# Changing a minibinder against the carbon storage regulator

The target is the carbon storage regulator from Zooshikella.

Target sequence: MLILTFRRSERAFINEHTILTFAEKDHQHNARITIKGPQLDFNQWLSIGDTLTLETLPLTIVLLERNSRHQTRIGFDAPDNIIILREKVYLRNRQKRMAA

Starting binder: SMSKYEKTIDELDNLFGEDEEELENKIKDPKKKKIAFKALKLLEKAWDISQDSEDNPGMSAKERAKEEAKIYKLAKKVRKLIKKL

Here is the predicted structure of the unmutated complex.
Amino acid sequence: MLILTFRRSERAFINEHTILTFAEKDHQHNARITIKGPQLDFNQWLSIGDTLTLETLPLTIVLLERNSRHQTRIGFDAPDNIIILREKVYLRNRQKRMAA
Amino acid sequence: SMSKYEKTIDELDNLFGEDEEELENKIKDPKKKKIAFKALKLLEKAWDISQDSEDNPGMSAKERAKEEAKIYKLAKKVRKLIKKL
Repeated sequence: MLILTFRRSERAFINEHTILTFAEKDHQHNARITIKGPQLDFNQWLSIGDTLTLETLPLTIVLLERNSRHQTRIGFDAPDNIIILREKVYLRNRQKRMAA
Repeated sequence: SMSKYEKTIDELDNLFGEDEEELENKIKDPKKKKIAFKALKLLEKAWDISQDSEDNPGMSAKERAKEEAKIYKLAKKVRKLIKKL
């Protein structure tokens, strides 16, 4: 399982065309997660320990505890063919391909 | 256990909120505002370095220690700035 820590509005790219966003967090440490892709348009509030399963990828995410008002942790459980990159890593990798 | 850097981040998250607008609402003294915004910018830099460690699971122990040293130096600067608030 891949675990990433997100600040508000930060994104992860899943197979280049599906984008997960940590949109906001409330005072009870619930987090609103959005996922947009070719056949996906999810907007979900999750509590710590909650999972969201996207059968079409496939991908399961889990909201993990982070004791901060402005950060959350998300676990990603997917087969090896599902590529998950934080947005800045995706963009950096794309720029390297263009410069080569 | 939580690192010294992580404790500093949590303290400032509770103080500064989400962005500069929240800091403007909490801190009225223009001199103290400038200090708080400088501290926030340094913390943003430290957050970026911390995320690089998460994004590179193959990072060597030597390289990880080098990145943590950068975070520690930034956290020391932030703590000095907070003392002026």

Every structure and outcome here is a computed prediction, not a laboratory measurement.

## 1. Thr8→Ile

Q: Binder Thr8, in helix 1, has no lasting contact with the target. How does Thr8→Ile look for binding against the starting design, our first reference?

A: Unremarkable, with predicted binding about unchanged. Ile8 also stays clear of the target, which probably explains this, although some contacts shift elsewhere. Thr8 stays.

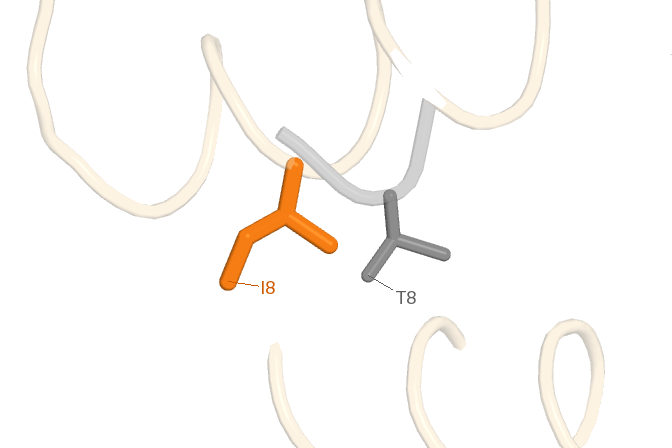
Thr8→Ile, with the old side chain gray and the new one orange; target residues, blue in close-ups, are too distant to appear here. These views use one predicted model apiece and draw its polar contacts as dashes; some don't hold up in repeat predictions, and the text doesn't count them.

## 2. Gln51→Asp

Q: Binder Gln51, in helix 3, hydrogen-bonds to the target's Glu10, Lys88 and Thr5 backbone, and rests against Arg86. Does the Gln51→Asp mutant bind more tightly than the reference?

A: Yes, it is predicted to bind more tightly. Asp51 forms salt bridges with target Arg7, Arg86 and Lys88, while binder Asp48 replaces Asp52 as a partner of Lys88. A negative charge in this basic cluster apparently outweighs the lost hydrogen bonds and the nearby like charge of target Glu10. This mutant becomes the reference.

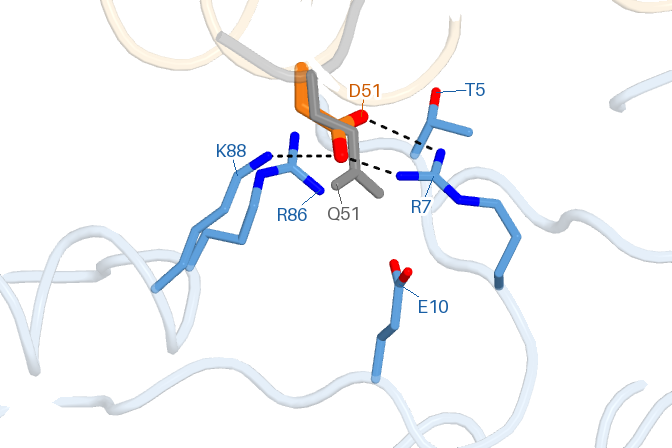
Gln51→Asp with target Thr5, Arg7, Glu10, Arg86 and Lys88.

## 3. Leu15→Val

Q: Binder Leu15, in helix 1, only grazes target Arg69. Does the Leu15→Val mutant bind less well than the reference?

A: No, it is modelled to bind about as well. The shorter valine makes no persistent target contact, suggesting that the glancing touch contributed little. Leu15 stays.

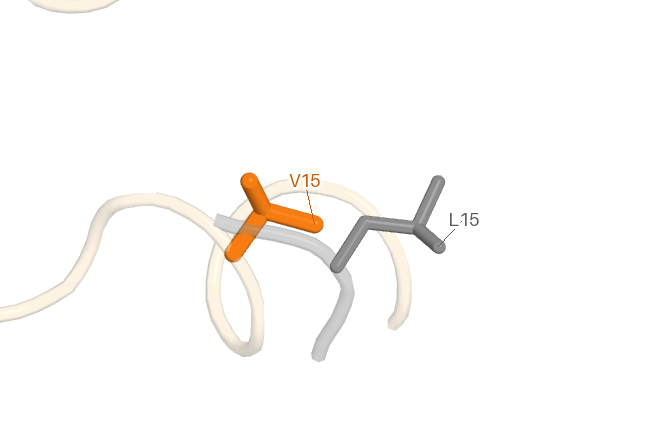
Leu15→Val, with no target residue near enough to show.

## 4. Asn14→Thr

Q: Binder Asn14, in helix 1, hydrogen-bonds to the backbone of target Asn67 and Arg69 and lies against Ser68. Does the Asn14→Thr mutant retain less affinity than the reference?

A: No, its computed affinity is about the same. Thr14 merely brushes target Asn67, so the asparagine's hydrogen bonds seem dispensable. The reference keeps Asn14.

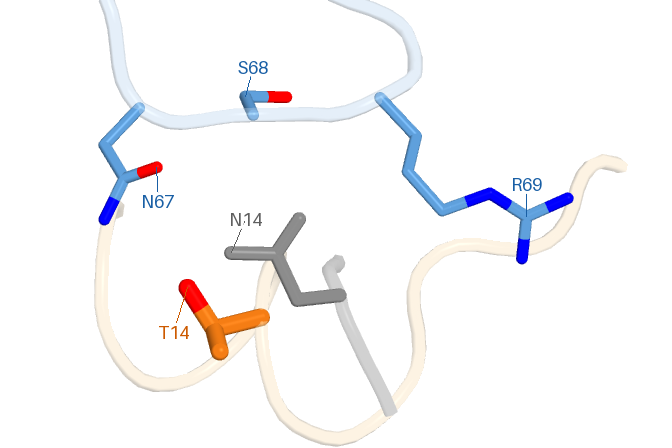
Asn14→Thr beside target Asn67, Ser68 and Arg69.

## 5. Asp51→Ser

Q: Binder Asp51 pairs with the positive charges of target Arg7, Arg86 and Lys88. How does Asp51→Ser look for binding?

A: Poor; predicted binding deteriorates. Ser51 touches target Arg86 and hydrogen-bonds to Lys88, but a neutral hydroxyl cannot form salt bridges. Binder Asp52 regains its bridge to Lys88, apparently without making up the loss. Asp51 stays.

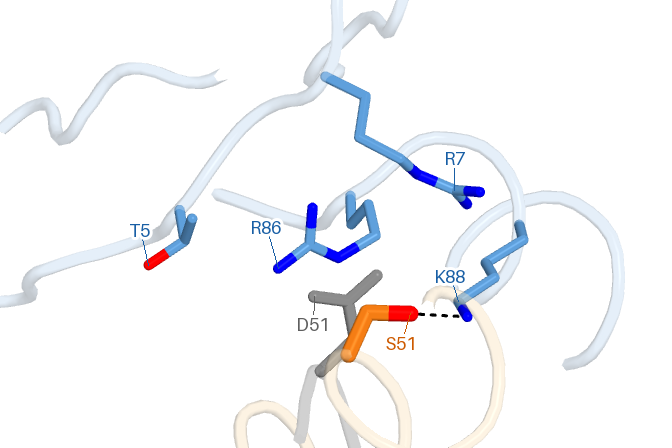
Asp51→Ser with target Thr5, Arg7, Arg86 and Lys88.

## 6. Asp13→His

Q: Binder Asp13, in helix 1, sits against a target loop, hydrogen-bonding to Ser68 and to the side chain and backbone of His70. Does the Asp13→His mutant bind more tightly than the reference?

A: No, it is expected to bind far less tightly. His13 finds no stable partner. Binder Glu6 also loses its salt bridge to target Arg73, and binder Asp10 its packing against target Arg66 and Asn67. The ring probably cannot reproduce the compact carboxylate's hydrogen bonds, loosening this stretch of helix 1 from the target. Asp13 stays.

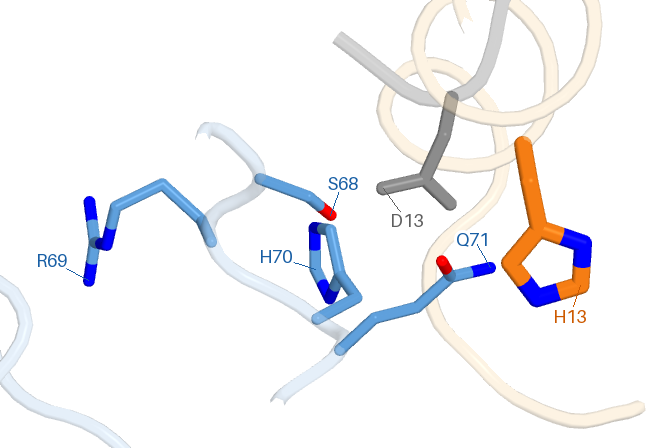
Asp13→His beside target Ser68, Arg69, His70 and Gln71.

## 7. Gly17→Gln

Q: Binder Gly17, in the loop after helix 1, hydrogen-bonds through its backbone to target His70. Does the Gly17→Gln mutant bind less well than the reference?

A: Yes, far less well in the prediction. Gln17 leans on His70, but the backbone bond disappears, as does binder Asp10's packing against target Arg66. The loop may depend on glycine's small size or unusual backbone freedom. Gly17 stays.

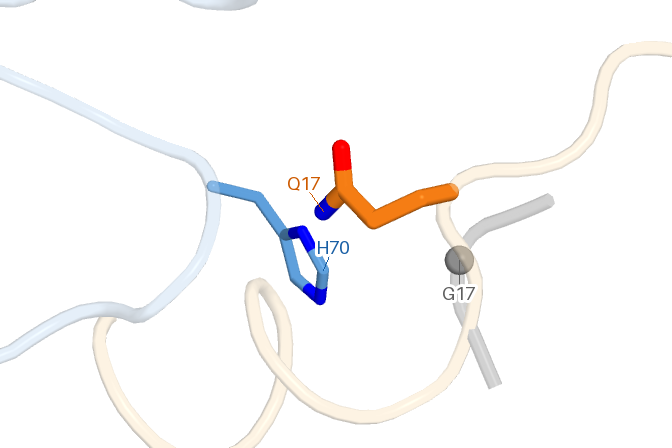
Gly17→Gln near target His70, with the old binder superimposed on the new pose.

## 8. Ser50→Gln

Q: Binder Ser50, in helix 3, has no consistent partner on the target. Does the Ser50→Gln mutant retain less affinity than the reference?

A: No, its predicted affinity is higher. Gln50 packs against target Thr5 and hydrogen-bonds to Arg66 and Gln71, while binder Glu6 gains packing against target Arg66. The longer polar side chain seems to span a gap that serine cannot. This mutant, which also carries Asp51, becomes the reference.

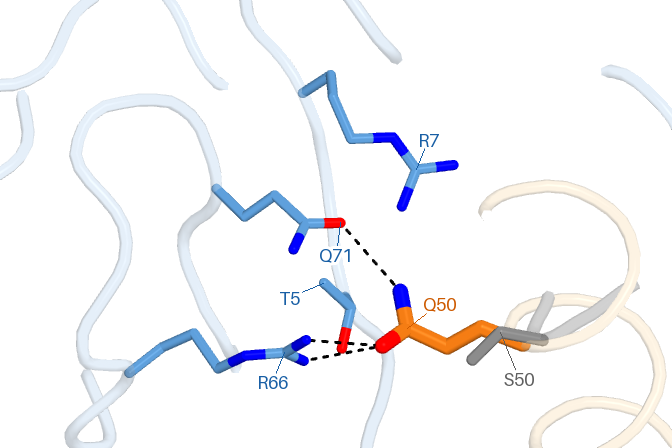
Ser50→Gln with target Thr5, Arg7, Arg66 and Gln71.

## 9. Trp47→Phe

Q: Binder Trp47, in helix 3, lies against target Arg7. How does Trp47→Phe look for binding?

A: Promising: modelled binding improves. Phe47 keeps the Arg7 contact and adds target Gln71. Elsewhere, binder Met2 meets target Arg66, and binder Asp10 and Asp13 gain hydrogen bonds to target Ser68 and the Arg69 backbone, respectively. The smaller ring may let helix 1 settle better against that loop. Phe47 joins the reference.

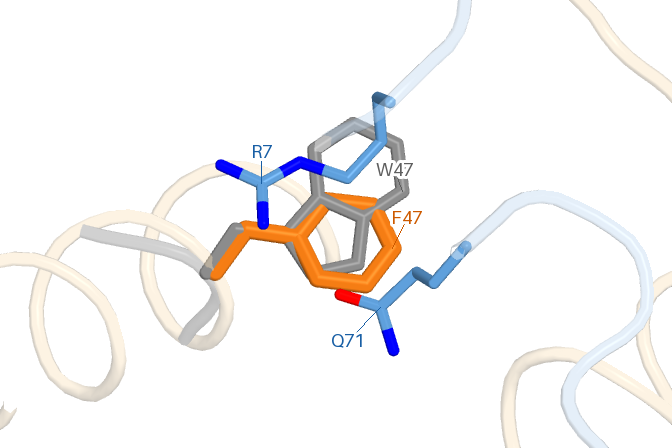
Trp47→Phe beside target Arg7 and Gln71.

## 10. Asp51→His

Q: Binder Asp51 bridges to target Arg7, Arg86 and Lys88 but sits near the target's acidic Glu10. Does the Asp51→His mutant bind more tightly than the reference?

A: No, less tightly, as computed. His51 hydrogen-bonds to Glu10 and touches Arg86, but the position's salt bridges vanish, along with the bridge from binder Asp48 to target Lys88. As with glutamine and serine, avoiding repulsion seems worth less than matching the basic cluster. Asp51 stays.

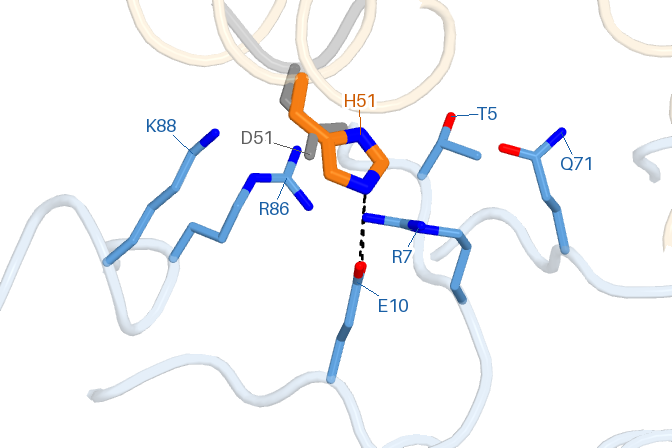
Asp51→His with target residues including Arg7, Glu10, Arg86 and Lys88.

## 11. Asp55→Glu

Q: Binder Asp55, in helix 3, nestles against target Arg86 and Val89 and forms a salt bridge with Arg86. Does the Asp55→Glu mutant bind less well than the reference?

A: Yes, it is predicted to bind much less well. Glu55 keeps the bridge and the Val89 contact but loses the packing against Arg86. Binder Met2 also leaves target Arg66, and binder Asp10 loses its hydrogen bond to target Ser68. The extra length may spoil a close fit, though the contacts hardly explain so large a drop. Asp55 stays.

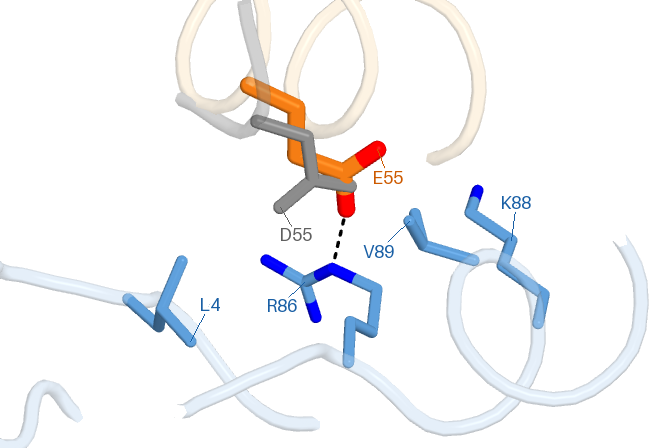
Asp55→Glu with target Leu4, Arg86, Lys88 and Val89.

## 12. Phe47→Ile

Q: Binder Phe47 rests against target Arg7 and Gln71. Does the Phe47→Ile mutant retain less affinity than the reference?

A: Yes, it is expected to retain far less. Ile47 touches only Arg7. Binder Gln50 loses its packing against target Thr5, and the helix 1 hydrogen bonds that arrived with Phe47 disappear. Taken with tryptophan, this suggests that the site suits a flat ring of modest size, and that hydrophobicity alone is insufficient. Phe47 stays.

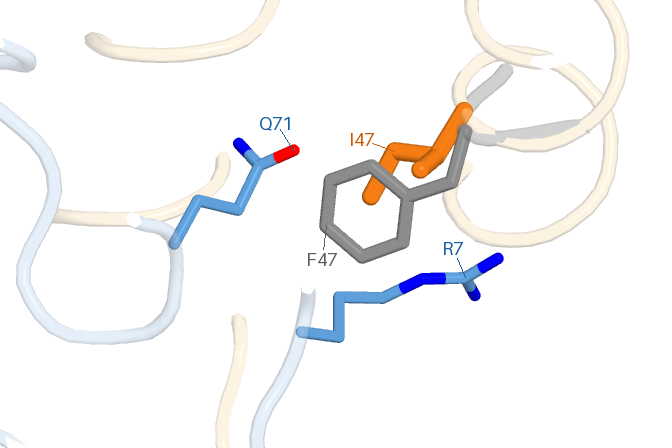
Phe47→Ile beside target Arg7 and Gln71.

## 13. Asp13→Asn

Q: Binder Asp13 now hydrogen-bonds to target Ser68 and His70 and to the backbone of Arg69 and His70. How does Asp13→Asn look for binding?

A: Very poor; predicted binding deteriorates sharply. Asn13 still touches His70 but hydrogen-bonds to it only through its own backbone. Asparagine has nearly aspartate's shape, yet lacks its charge and replaces an acceptor oxygen with a donor group. Together with histidine, this points to a need for the carboxylate itself. Asp13 stays.

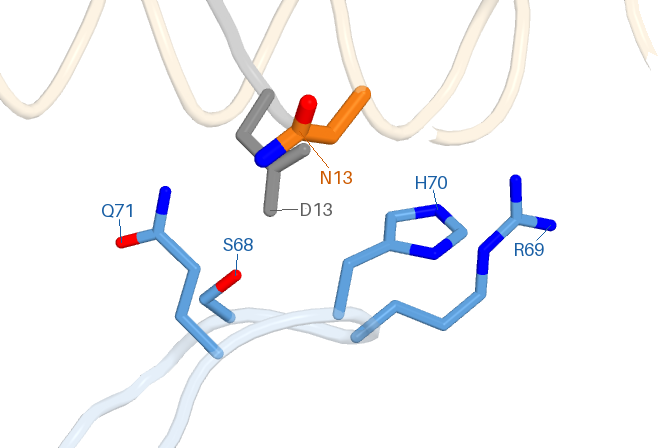
Asp13→Asn with target Ser68, Arg69, His70 and Gln71.

## 14. Glu6→Gly

Q: Binder Glu6, in helix 1, forms a salt bridge with target Arg73 and engages Arg66 through packing and a backbone hydrogen bond. Does the Glu6→Gly mutant bind more tightly than the reference?

A: No, it is modelled to bind less tightly. Gly6 only skims Arg66, and the Arg73 bridge is gone. Losing the acidic side chain is the likely cause, and glycine may also destabilize the helix. Glu6 stays.

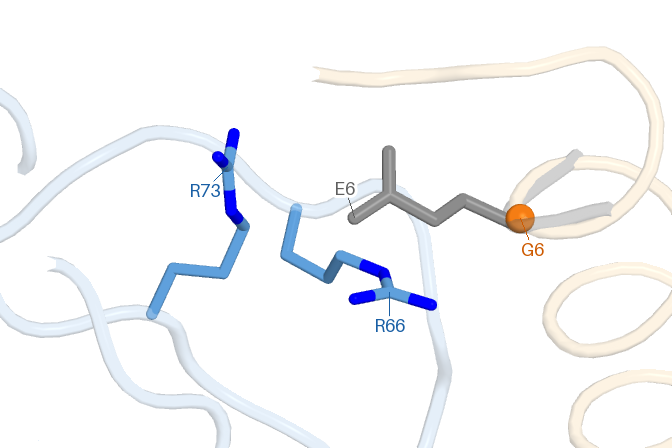
Glu6→Gly near target Arg66 and Arg73.

## 15. Gly17→Asp

Q: In the current reference, binder Gly17 makes only faint contact with target Arg69. Does the Gly17→Asp mutant bind less well?

A: Yes, predicted binding is weaker. Asp17 lies against Arg69 and forms a salt bridge with it. However, binder Met2 and Asp10 lose their packing against target Arg66, and Asp10 its hydrogen bond to target Ser68. As with glutamine, a side chain here may disturb the seating of helix 1. Gly17 stays.

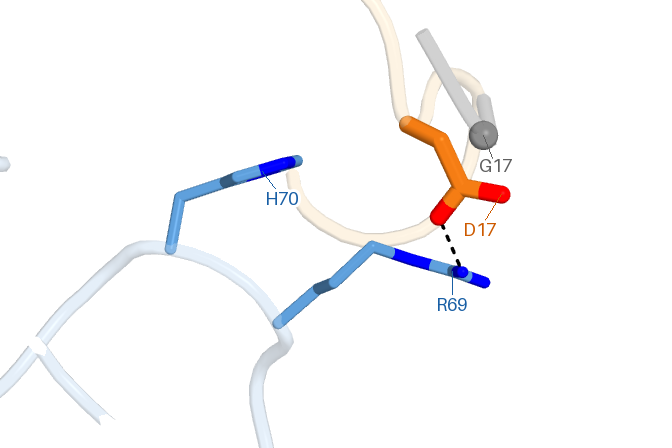
Gly17→Asp beside target Arg69 and His70.

## 16. Glu54→Tyr

Q: Binder Glu54, in helix 3, lies across target Leu4 and Thr5, hydrogen-bonds to Thr5's side chain and backbone, and forms a salt bridge with Arg86. Does the Glu54→Tyr mutant retain less affinity than the reference?

A: Yes, its computed affinity is far lower. The modelled arrangement is too uncertain to assign contacts to Tyr54. Plausibly, a bulky neutral ring cannot replace glutamate's combination of hydrogen bonding and charge pairing. Glu54 stays.

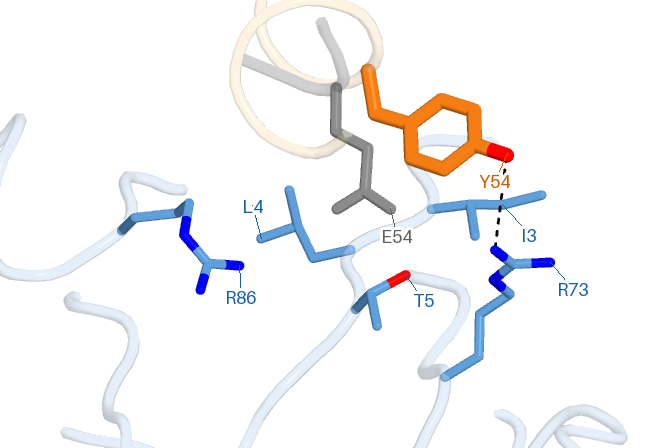
Glu54→Tyr with target Ile3, Leu4, Thr5, Arg73 and Arg86.

## What this target wants from a binder

The best design is mutant 9, which carries Gln51→Asp, Ser50→Gln and Trp47→Phe. It is predicted to bind far better than the start, and its interface is modelled with confidence.

Final binder: SMSKYEKTIDELDNLFGEDEEELENKIKDPKKKKIAFKALKLLEKAFDIQDDSEDNPGMSAKERAKEEAKIYKLAKKVRKLIKKL

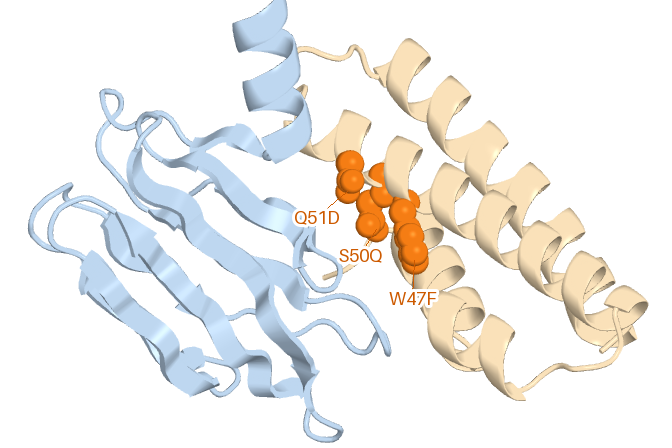
The final complex, with the target pale blue, the binder pale orange and the side chains that differ from the start as orange spheres.

The predictions favor precisely placed acidic side chains against this arginine-rich surface. On binder helix 3, they favor Asp51 among target Arg7, Arg86 and Lys88, Glu54 at target Thr5 and Arg86, and the short Asp55 against target Arg86 and Val89. The same helix benefits from a compact aromatic ring at position 47 and a glutamine at 50, long enough to reach target Arg66 and Gln71.

On binder helix 1, they favor Asp13's carboxylate at the target's Ser68 to His70 loop and Glu6 opposite target Arg73, with glycine at binder position 17 just beyond the helix. Binder Asp10 also engages target Arg66, Ser68 and Gln71, but no mutant tests it. Binder positions 8, 14 and 15 tolerate the changes tried.

The predictions argue against removing the binder's charge at 6, 13, 51 or 54, lengthening Asp55, replacing the ring at 47 with a branched aliphatic group, or adding a side chain at 17, even one that gains a salt bridge.